Self-Test: An Antibody Fv on a Helical Face of a Proteasome Subunit

One lysine stands out at this site. It lies in a helix of the target, with a leucine just before it and a glutamate just after, so a binder here meets positive charge, grease and negative charge side by side. The target is 26S proteasome non-ATPase regulatory subunit 8, part of the machinery that breaks down proteins in cells. The binder is an antibody Fv, with a heavy chain (HC) and a light chain (LC). Every structure and binding outcome below is computed; none has been measured.

Target: MASQVGLKEVVSLYQTLIKEWNRKPVDLEKVGKLLSGMKMALIQFSFLPTSSIKPSPQELLLARDALEIGVQWSILKEDIPSFERYMAQLKPYYLDYK
Starting binder: VH: QVQLVQSGAEVKKPGSSVKVSCKASGGSSSHYEISWVRQAPGQGLEWMGWIFIIYGVANYAQKFQGRVIITADESSNTAYMELNSLKSEDTAVYYCAKVRGGDDDDDDYDLSIILDIWGQGTMVTVSS VL: DIVLTQTPLSLPVSLGDQASISCRSSQSLVDEYGNTFLHWYLQKPGQSPKLLIYKASNRFSGVPDRFSGSGSGTDFTLKISRVEAEDLGVYFCSQGDVYNDITFGAGTKLELK

Backbone model:
């Protein structure tokens, strides 16, 4: 399981991310900042399928869903480098977790 | 308006388990975080753990690690708290409470954990 | 765990009095950006606790302006400028952030003399 200390922070970031992502109209700059924080938290608290500490299936699903927002955000921003980075980050979730 | 409705009072024998439910409804989003807090008669409040319902990810207070199991049914927006190996000192009112954030319009992100909406409480009595 | 010490534990008042409740934390509840993780709840007789003040000084929706919170670091105060009958009950301070287990003070019972 991922670190118990980091779980609440990751969940709090995700709640804010999904709220802002679903705004009409979406604030792409705010979502971008939240995605950056989310990526840092996922790495810091071992929410990766390649971590030596095995995250739960539920934790991996949360992380996958957050990164998928990053892909969608990159498309709306027309930010090809960010799109490629998010897709690369997602690949282990699809290969290792179905 | 978010509302939390808990299951009814229970009387249990020492050594048994109790499972209390907390149904969340009425928000503009389905992304609820629920904490569980208990209060022994005439005593203060004691946090037990929390759950993010939609994914079923849970976290436990150190004191209750190994005795409490917190679960959720996402389809019904219901959280459950199960306390095992009951003793007389577990006699208390058990509350669920929503963590401020998620589907609230006035939320901004910060690292605070604030319990804004509370259920009505569930009395659990442990006696022989 | 972060220990919160409330004083007094019992506060007898007459209606119309000013009331002041103290909460002291075993460690700072303010981060380097000035965010404060101290909250106040009121539990009226026979009821669930209700959020009163969050982040030291912000009144929750529907809370009358006779309630005010202040403090920083380890020392926090809740004040009621003119106590009304509906204010009677037990006041709890609480700390909560994403890194620590949530803890509560022992409570202060506000009651009539």
């Amino acid at each position: 399981m991922a670190s118990q200390v980091g779980l609440k922070e990751v969940v709090s970031l995700y709640q804010t991310l999904i709220k802002e992502w679903n705004r009409k109209p979406v604030d792409l700059e705010k979502v971008g900042k939240l995605l950056s924080g989310m990526k840092m938290a996922l790495i810091q608290f071992s929410f990766l399928p390649t971590s030596s500490i095995k995250p739960s299936p539920q934790e991996l699903l949360l992380a996958r869903d957050a990164l998928e927002i990053g892909v969608q955000w990159s498309i709306l921003k027309e930010d090809i480098p960010s799109f490629e980075r998010y897709m690369a980050q997602l690949k282990p979730y699809y290969l290792d977790y179905k | 308006q978010v509302q939390l409705v808990q299951s009814g009072a229970e009387v249990k024998k020492p050594g048994s388990s109790v499972k209390v439910s907390c149904k969340a409804s009425g928000g503009s989003s389905s992304h609820y975080e629920i904490s569980w807090v208990r209060q022994a008669p005439g005593q203060g409040l004691e946090w037990m753990g929390w759950i993010f319902i939609i994914y079923g990810v849970a976290n436990y207070a150190q004191k209750f690690q190994g005795r409490v199991i917190i679960t959720a049914d996402e389809s019904s927006n219901t959280a459950y708290m199960e306390l095992n190996s009951l003793k007389s000192e577990d006699t208390a009112v058990y509350y669920c409470a929503k963590v401020r954030g998620g589907d609230d319009d006035d939320d901004d992100y910060d690292l605070s954990i604030i319990l804004d909406i509370w259920g009505q409480g569930t009395m659990v009595t442990v006696s022989s | 765990d972060i220990v919160l010490t409330q004083t007094p534990l019992s506060l007898p008042v007459s209606l119309g009095d000013q009331a002041s409740i103290s909460c002291r934390s075993s460690q700072s509840l303010v981060d380097e950006y000035g965010n404060t993780f101290l909250h106040w709840y009121l539990q009226k007789p026979g009821q669930s606790p209700k959020l009163l003040i969050y982040k030291a000084s912000n009144r929750f929706s529907g809370v009358p302006d006779r309630f005010s919170g202040s403090g920083s670091g380890t020392d926090f105060t809740l004040k009621i400028s003119r106590v009304e009958a509906e204010d009677l009950g037990v006041y709890f301070c609480s700390q909560g952030d994403v890194y620590n287990d949530i803890t509560f003070g022992a409570g202060t019972k506000l009651e009539l003399k």

Residues marked HC or LC belong to the binder, and unmarked ones to the target. Numbers simply count along each chain as shown. The lysine is K8. In the starting model, HC W50 packs against L7, K8 and V11, HC F52 lies among V11, Y14, Q15 and L62, and HC Y55 reaches Y14 and D65. LC V98 and LC Y99 sit by K8 and E9. Each variant is built on the running best, which changes only when a variant is predicted to beat it.

Q: The first variant carries HC V57I and HC V99E. HC V57, in CDR-H2, packs on L7, Q58 and E59; HC V99, in CDR-H3, has no steady contact with the target. Does this pair of mutations reduce binding to the target?
A: No, it is predicted to increase it, and the variant becomes the running best. HC I57 now packs on L7, V11 and Q58, while HC E99 forms a salt bridge with K8, as does HC E33. A likely reason is better matching of grease to grease and of acid to lysine, though the two mutations are not separated.

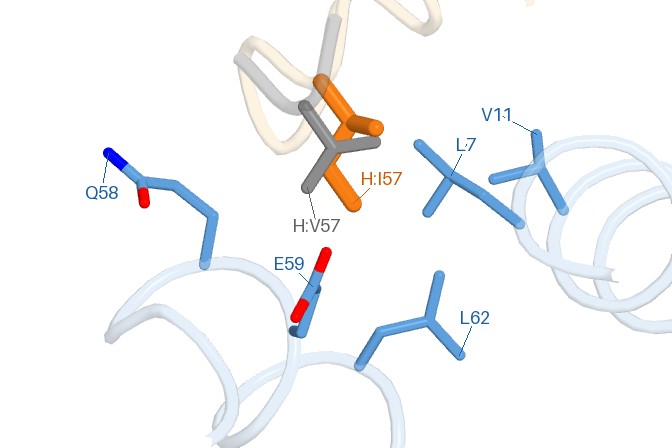
Close-up of HC V57I, with the old side chain in gray, the new one in orange and target residues L7, V11, Q58, E59 and L62 in blue. Each close-up shows one of several predicted models, with close polar atoms joined by dashes; the text counts only contacts that most of the models share.

Q: Next come HC Y55R and HC E99D. HC Y55, in CDR-H2, hydrogen-bonds to Y14 and D65 and packs on Y14, L61, L62 and D65. HC E99 holds its salt bridge with K8. True or false: this variant would outperform the running best in binding the target.
A: False; it is predicted to underperform, and the running best stays. The model gives no placement sure enough to read new contacts from. Arginine could in principle pair with D65, but it lacks tyrosine's aromatic ring, which may matter more here. The shorter acid at HC 99 may also contribute.

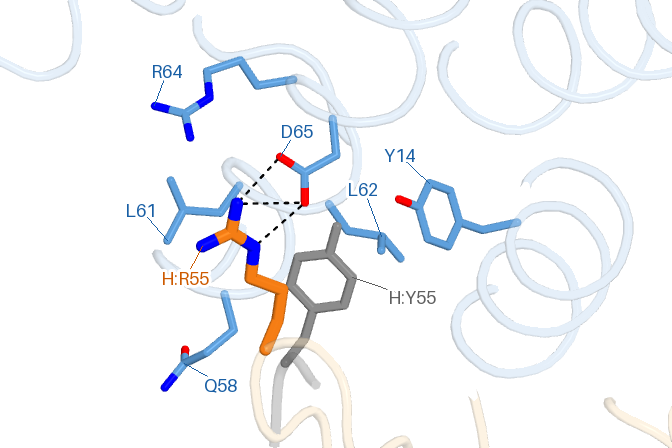
Close-up of HC Y55R beside target residues Y14, Q58, L61, L62, R64 and D65.

Q: This variant pairs HC Y55E with HC N59Y. HC Y55 has the contacts just described, and HC N59, also in CDR-H2, hydrogen-bonds to Q4. What is the expected affinity change?
A: A large decrease, so the mutations are dropped. Again the modelled complex is too uncertain to show where the new side chains go. Glutamate, like arginine, gives up the tyrosine ring, and here it also brings negative charge towards D65. The share owed to HC N59Y is unknown.

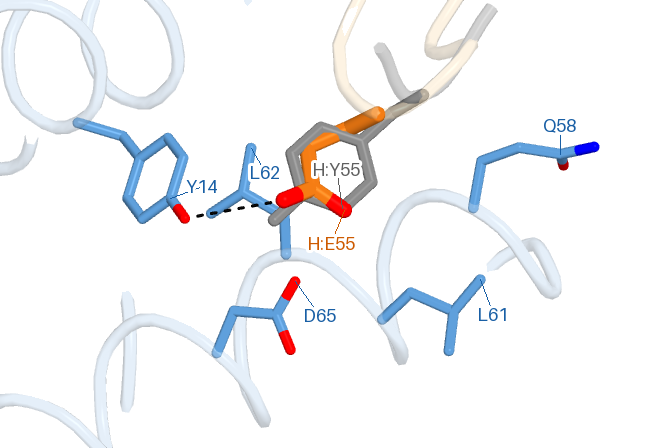
Close-up of HC Y55E beside target residues Y14, Q58, L61, L62 and D65.

Q: Now HC W50Q is combined with HC G101D. In the running best, HC W50 in CDR-H2 packs on K8 and V11, while HC G101 in CDR-H3 only grazes K19. Does the variant reduce binding to the target?
A: Yes, binding is predicted to fall sharply, and the running best is kept. No reliable new contacts can be read. Glutamine is polar and has no aromatic ring, so it probably replaces little of what tryptophan offers to V11 and K8. The effect of HC G101D cannot be told apart.

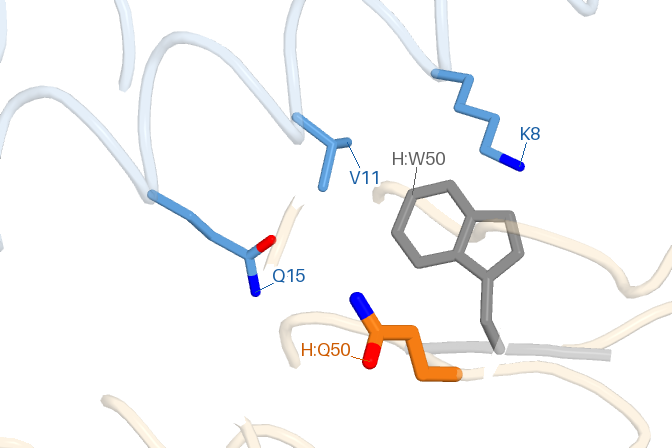
Close-up of HC W50Q beside target residues K8, V11 and Q15.

Q: Two CDR-H3 mutations follow, HC E99L and HC Y109W. HC E99 makes the salt bridge with K8; HC Y109 packs on L13 and hydrogen-bonds to the backbone of K33. True or false: the variant would outperform the running best.
A: False; it is expected to do far worse, and neither mutation is carried forward. The predicted pose is not trustworthy enough to describe new contacts. Leucine has no charge with which to answer K8, a plausible part of the loss, but the larger ring at HC 109 may matter too.

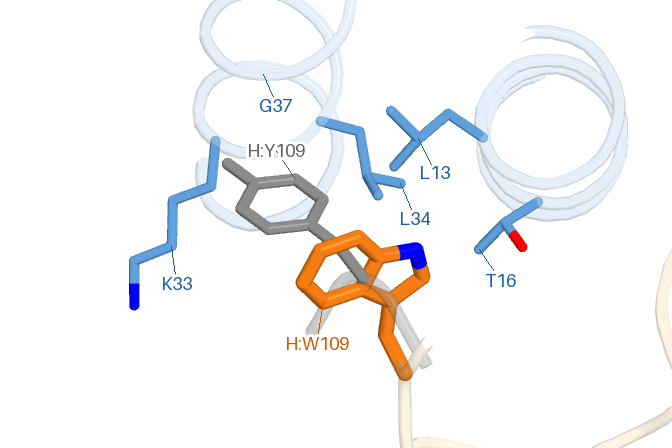
Close-up of HC Y109W, laid onto the earlier design's pose, beside target residues L13, T16, K33, L34 and G37.

Q: Staying in CDR-H3, this variant has HC G102R and HC L111W. The backbone of HC G102 hydrogen-bonds to K19, and HC L111 packs on E9. What is the expected affinity change?
A: An increase, and this variant becomes the running best. HC R102 now hydrogen-bonds to T16, and HC W111 packs on S12 and L13. HC E33 gains a hydrogen bond to Q15, while LC Y99 loses its own to E9. The broad tryptophan probably covers more of the helix than leucine did, though HC G102R may share the credit.

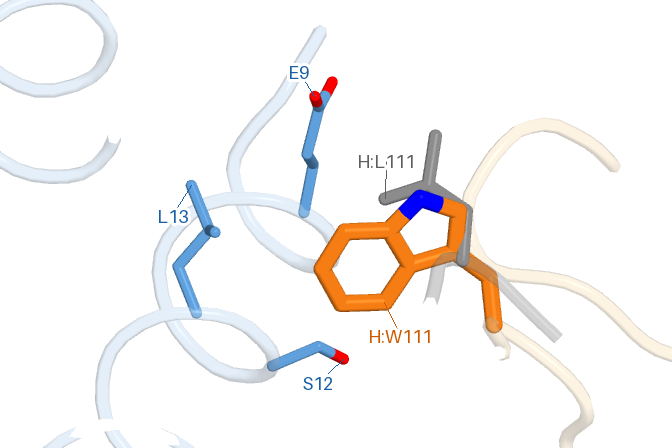
Close-up of HC L111W beside target residues E9, S12 and L13.

Q: The next pair is HC F52R and HC D108Y. HC F52, in CDR-H2, packs on V11, Y14, Q15 and L62. HC D108, in CDR-H3, forms a salt bridge with K30 but also lies near the like-charged E20. Does the variant reduce binding to the target?
A: Yes, and by a large margin in the prediction; the running best is unchanged. The new contacts cannot be read with confidence. Arginine takes a charge to a spot where an aromatic ring had met V11, Y14 and L62, which may explain some of the loss. Tyrosine at HC 108 also gives up the charge that paired with K30.

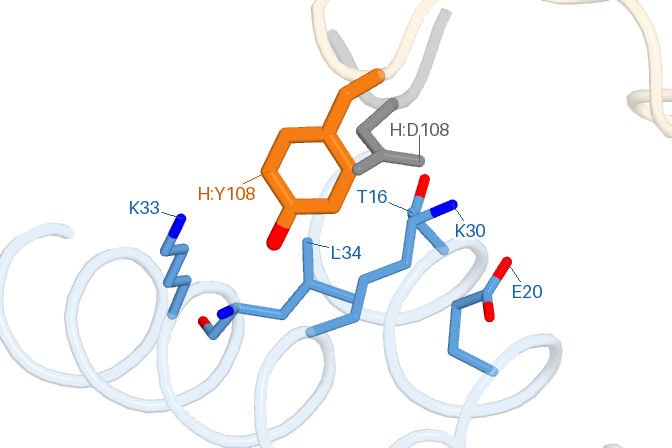
Close-up of HC D108Y, laid onto the earlier design's pose, beside target residues T16, E20, K30, K33 and L34.

Q: One mutation falls on each chain here, HC G56T and LC Y99K. HC G56, in CDR-H2, lightly brushes Q58, and LC Y99, in CDR-L3, packs on E9. True or false: the variant would outperform the running best.
A: False; the two are predicted to tie, and the running best is retained. HC T56 still only brushes Q58. LC K99 has slight contact with E9, while HC W111 now packs there. Lysine's positive charge suits E9 and may offset the lost tyrosine ring.

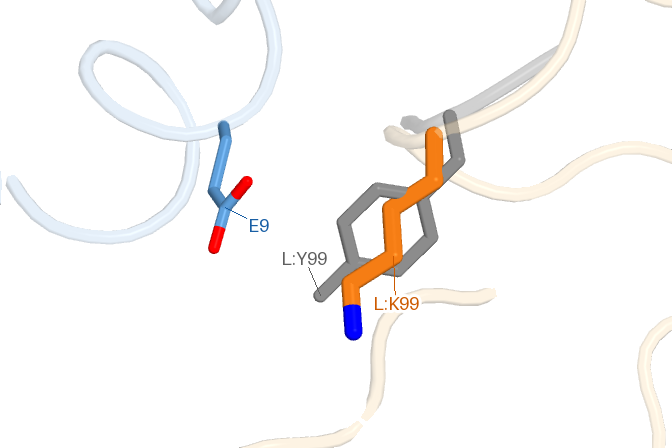
Close-up of LC Y99K beside target residue E9.

Q: This variant has HC I54K and HC D103G. HC I54, in CDR-H2, has no steady contact with the target; the backbone of HC D103, in CDR-H3, hydrogen-bonds to K19. What is the expected affinity change?
A: An increase, and both mutations enter the running best. Yet HC K54 has only a faint contact with Y14, HC G103 little more with K19, and HC Y109 no longer packs on L13. The visible contacts do not explain the gain.

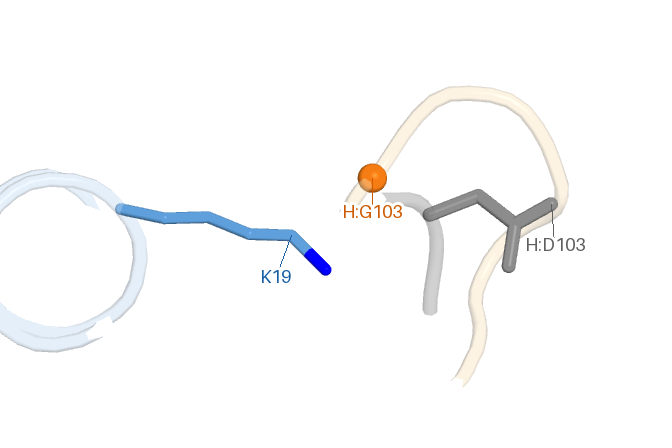
Close-up of HC D103G beside target residue K19.

Q: Now HC W111L is joined by LC Y99F. HC W111 packs on S12 and L13, and LC Y99 packs on E9. Does the variant reduce binding to the target?
A: Yes, it is predicted to reduce it, and the running best stands. HC L111 keeps only a marginal contact with S12, while LC F99 still packs on E9. The smaller, non-aromatic leucine probably leaves S12 and L13 less covered, but a contribution from the lost LC hydroxyl cannot be excluded.

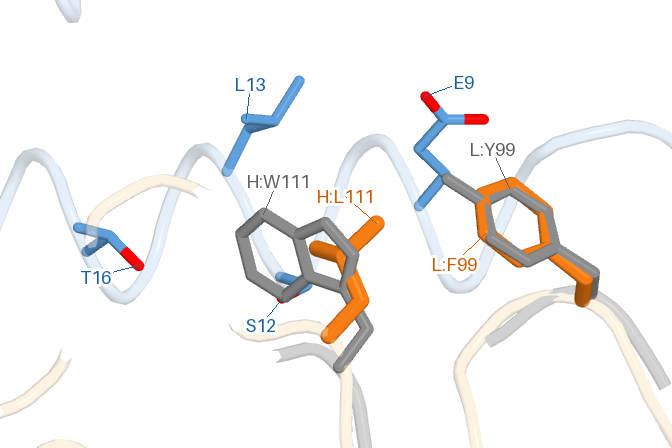
Close-up of HC W111L and LC Y99F beside target residues E9, S12, L13 and T16.

Q: Consider HC I57V with HC R102G. HC I57 packs on L7, V11, Q58 and L62, and HC R102 lightly touches T16 and K19. True or false: the variant would outperform the running best.
A: False; it is predicted to underperform badly, so both mutations are rejected. HC V57 keeps L7 and Q58 but loses V11 and L62, and HC G102 keeps only a trace of K19. Valine is smaller than isoleucine, which fits the lost greasy contact, though the arginine's removal may also count.

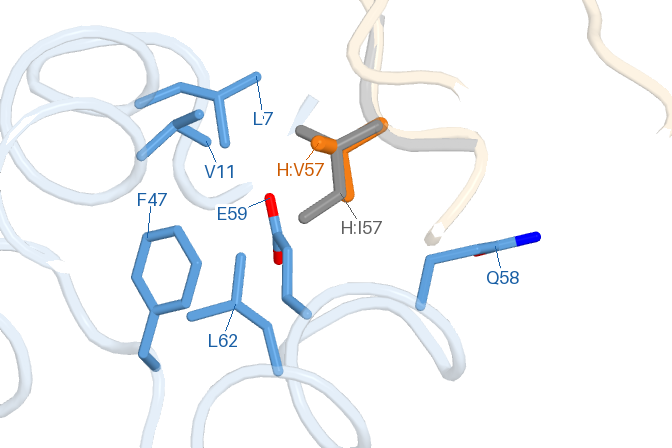
Close-up of HC I57V beside target residues L7, V11, F47, Q58, E59 and L62.

Q: The next variant has HC Y109F and LC V98Y. HC Y109 has no steady contact in the running best, while LC V98, in CDR-L3, packs on K8 and E9. What is the expected affinity change?
A: A large decrease, and the running best remains. LC Y98 packs on K8 and S12 and even hydrogen-bonds to S12, but it leaves E9, as does LC Y99. HC F109 still has no steady contact. These changes do not readily account for so large a loss.

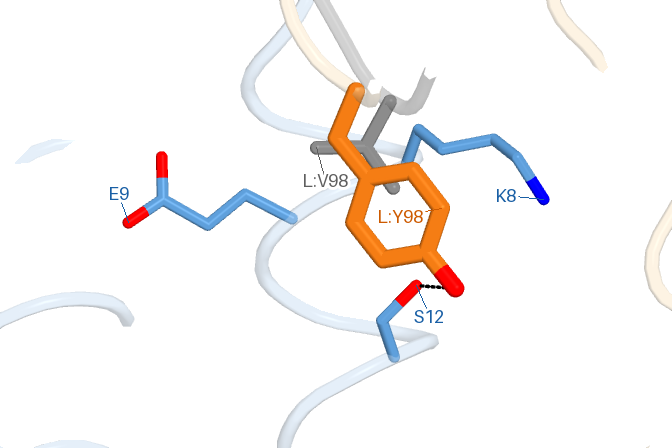
Close-up of LC V98Y beside target residues K8, E9 and S12.

Q: Here HC W50F is paired with LC V98D. HC W50 packs on L7, K8 and V11; LC V98 packs on K8 and E9. Does the variant reduce binding to the target?
A: Yes, a large reduction is predicted, and nothing is carried forward. The new contacts are too uncertain to read. Phenylalanine offers less aromatic surface than tryptophan, and aspartate places negative charge near E9 as well as K8. Either could contribute.

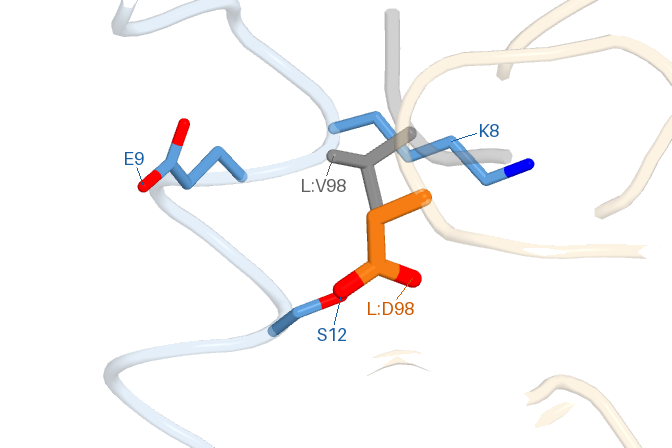
Close-up of LC V98D beside target residues K8, E9 and S12.

Q: HC W50F returns, now with HC N59R. HC W50 has the same three partners, and the side chain of HC N59 hydrogen-bonds to the backbone of Q4 and packs on Q4. True or false: the variant would outperform the running best.
A: False; it is predicted to fall far short, and the running best holds. HC F50 packs only on K8, losing L7 and V11. HC R59 still packs on Q4 but without the hydrogen bond. The smaller ring is a likely part of the cause, alongside that lost bond.

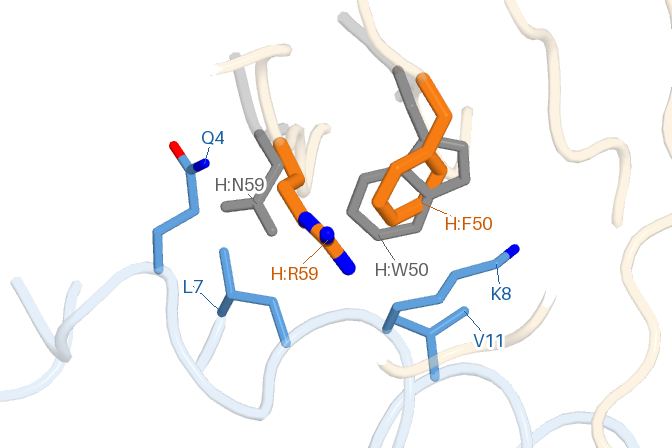
Close-up of HC W50F and HC N59R beside target residues Q4, L7, K8 and V11.

Q: Finally, HC W50Q is combined with HC F52I. HC W50 packs on L7, K8 and V11, and HC F52 on V11, Y14, Q15 and L62. What is the expected affinity change?
A: A large decrease, leaving the running best in place. No dependable new contacts emerge. Both mutations remove an aromatic ring, and isoleucine, though greasy, is evidently not enough to rescue the pair in the prediction.

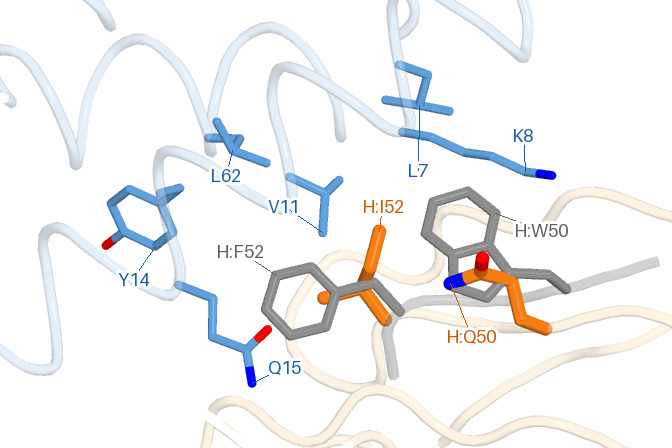
Close-up of HC F52I and HC W50Q beside target residues L7, K8, V11, Y14, Q15 and L62.

The overall best is therefore the variant that added HC I54K and HC D103G, on top of HC V57I, HC V99E, HC G102R and HC L111W. It is predicted to bind far better than the start, with moderate confidence in its modelled interface.

Final binder: VH: QVQLVQSGAEVKKPGSSVKVSCKASGGSSSHYEISWVRQAPGQGLEWMGWIFIKYGIANYAQKFQGRVIITADESSNTAYMELNSLKSEDTAVYYCAKERGRGDDDDDYDWSIILDIWGQGTMVTVSS VL: DIVLTQTPLSLPVSLGDQASISCRSSQSLVDEYGNTFLHWYLQKPGQSPKLLIYKASNRFSGVPDRFSGSGSGTDFTLKISRVEAEDLGVYFCSQGDVYNDITFGAGTKLELK

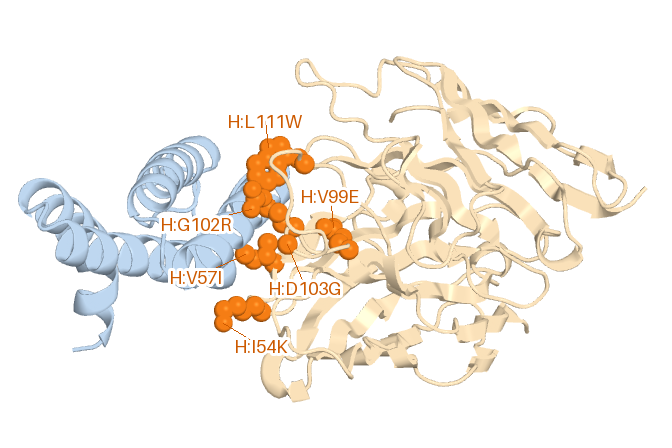
The whole final complex, with the target in pale blue, the binder in pale orange and the side chains that differ from the start as orange spheres.

What does this target want from a binder? The predictions favor large aromatic side chains in CDR-H2. Tryptophan at HC 50 covers L7, K8 and V11, and neither glutamine nor phenylalanine replaces it in any pairing tried. Phenylalanine at HC 52 fills the space by V11, Y14 and L62, where arginine and isoleucine both fare badly. Tyrosine at HC 55 meets Y14 and D65, and neither charge tried there does as well. Isoleucine at HC 57 looks better than valine, and asparagine at HC 59 suits Q4. Partner mutations were always present, so these are strong hints rather than isolated effects.

For K8, the predictions favor an acid at HC 99, with glutamate ahead of aspartate or leucine in the combinations tried, and HC E33 helping. In CDR-H3, tryptophan at HC 111 appears to suit S12 and L13 better than leucine. Arginine at HC 102 belongs to the better combinations, but its own share is unclear, as are those of HC K54 and HC G103.

On the light chain, a small greasy valine at HC W50's neighbor K8, namely LC V98, is safer than aspartate or tyrosine. LC 99 is more forgiving, since lysine there came out level. Avoid trimming the aromatic residues of CDR-H2, removing the acid that faces K8, or trusting one new hydrogen bond to make up for contacts lost elsewhere.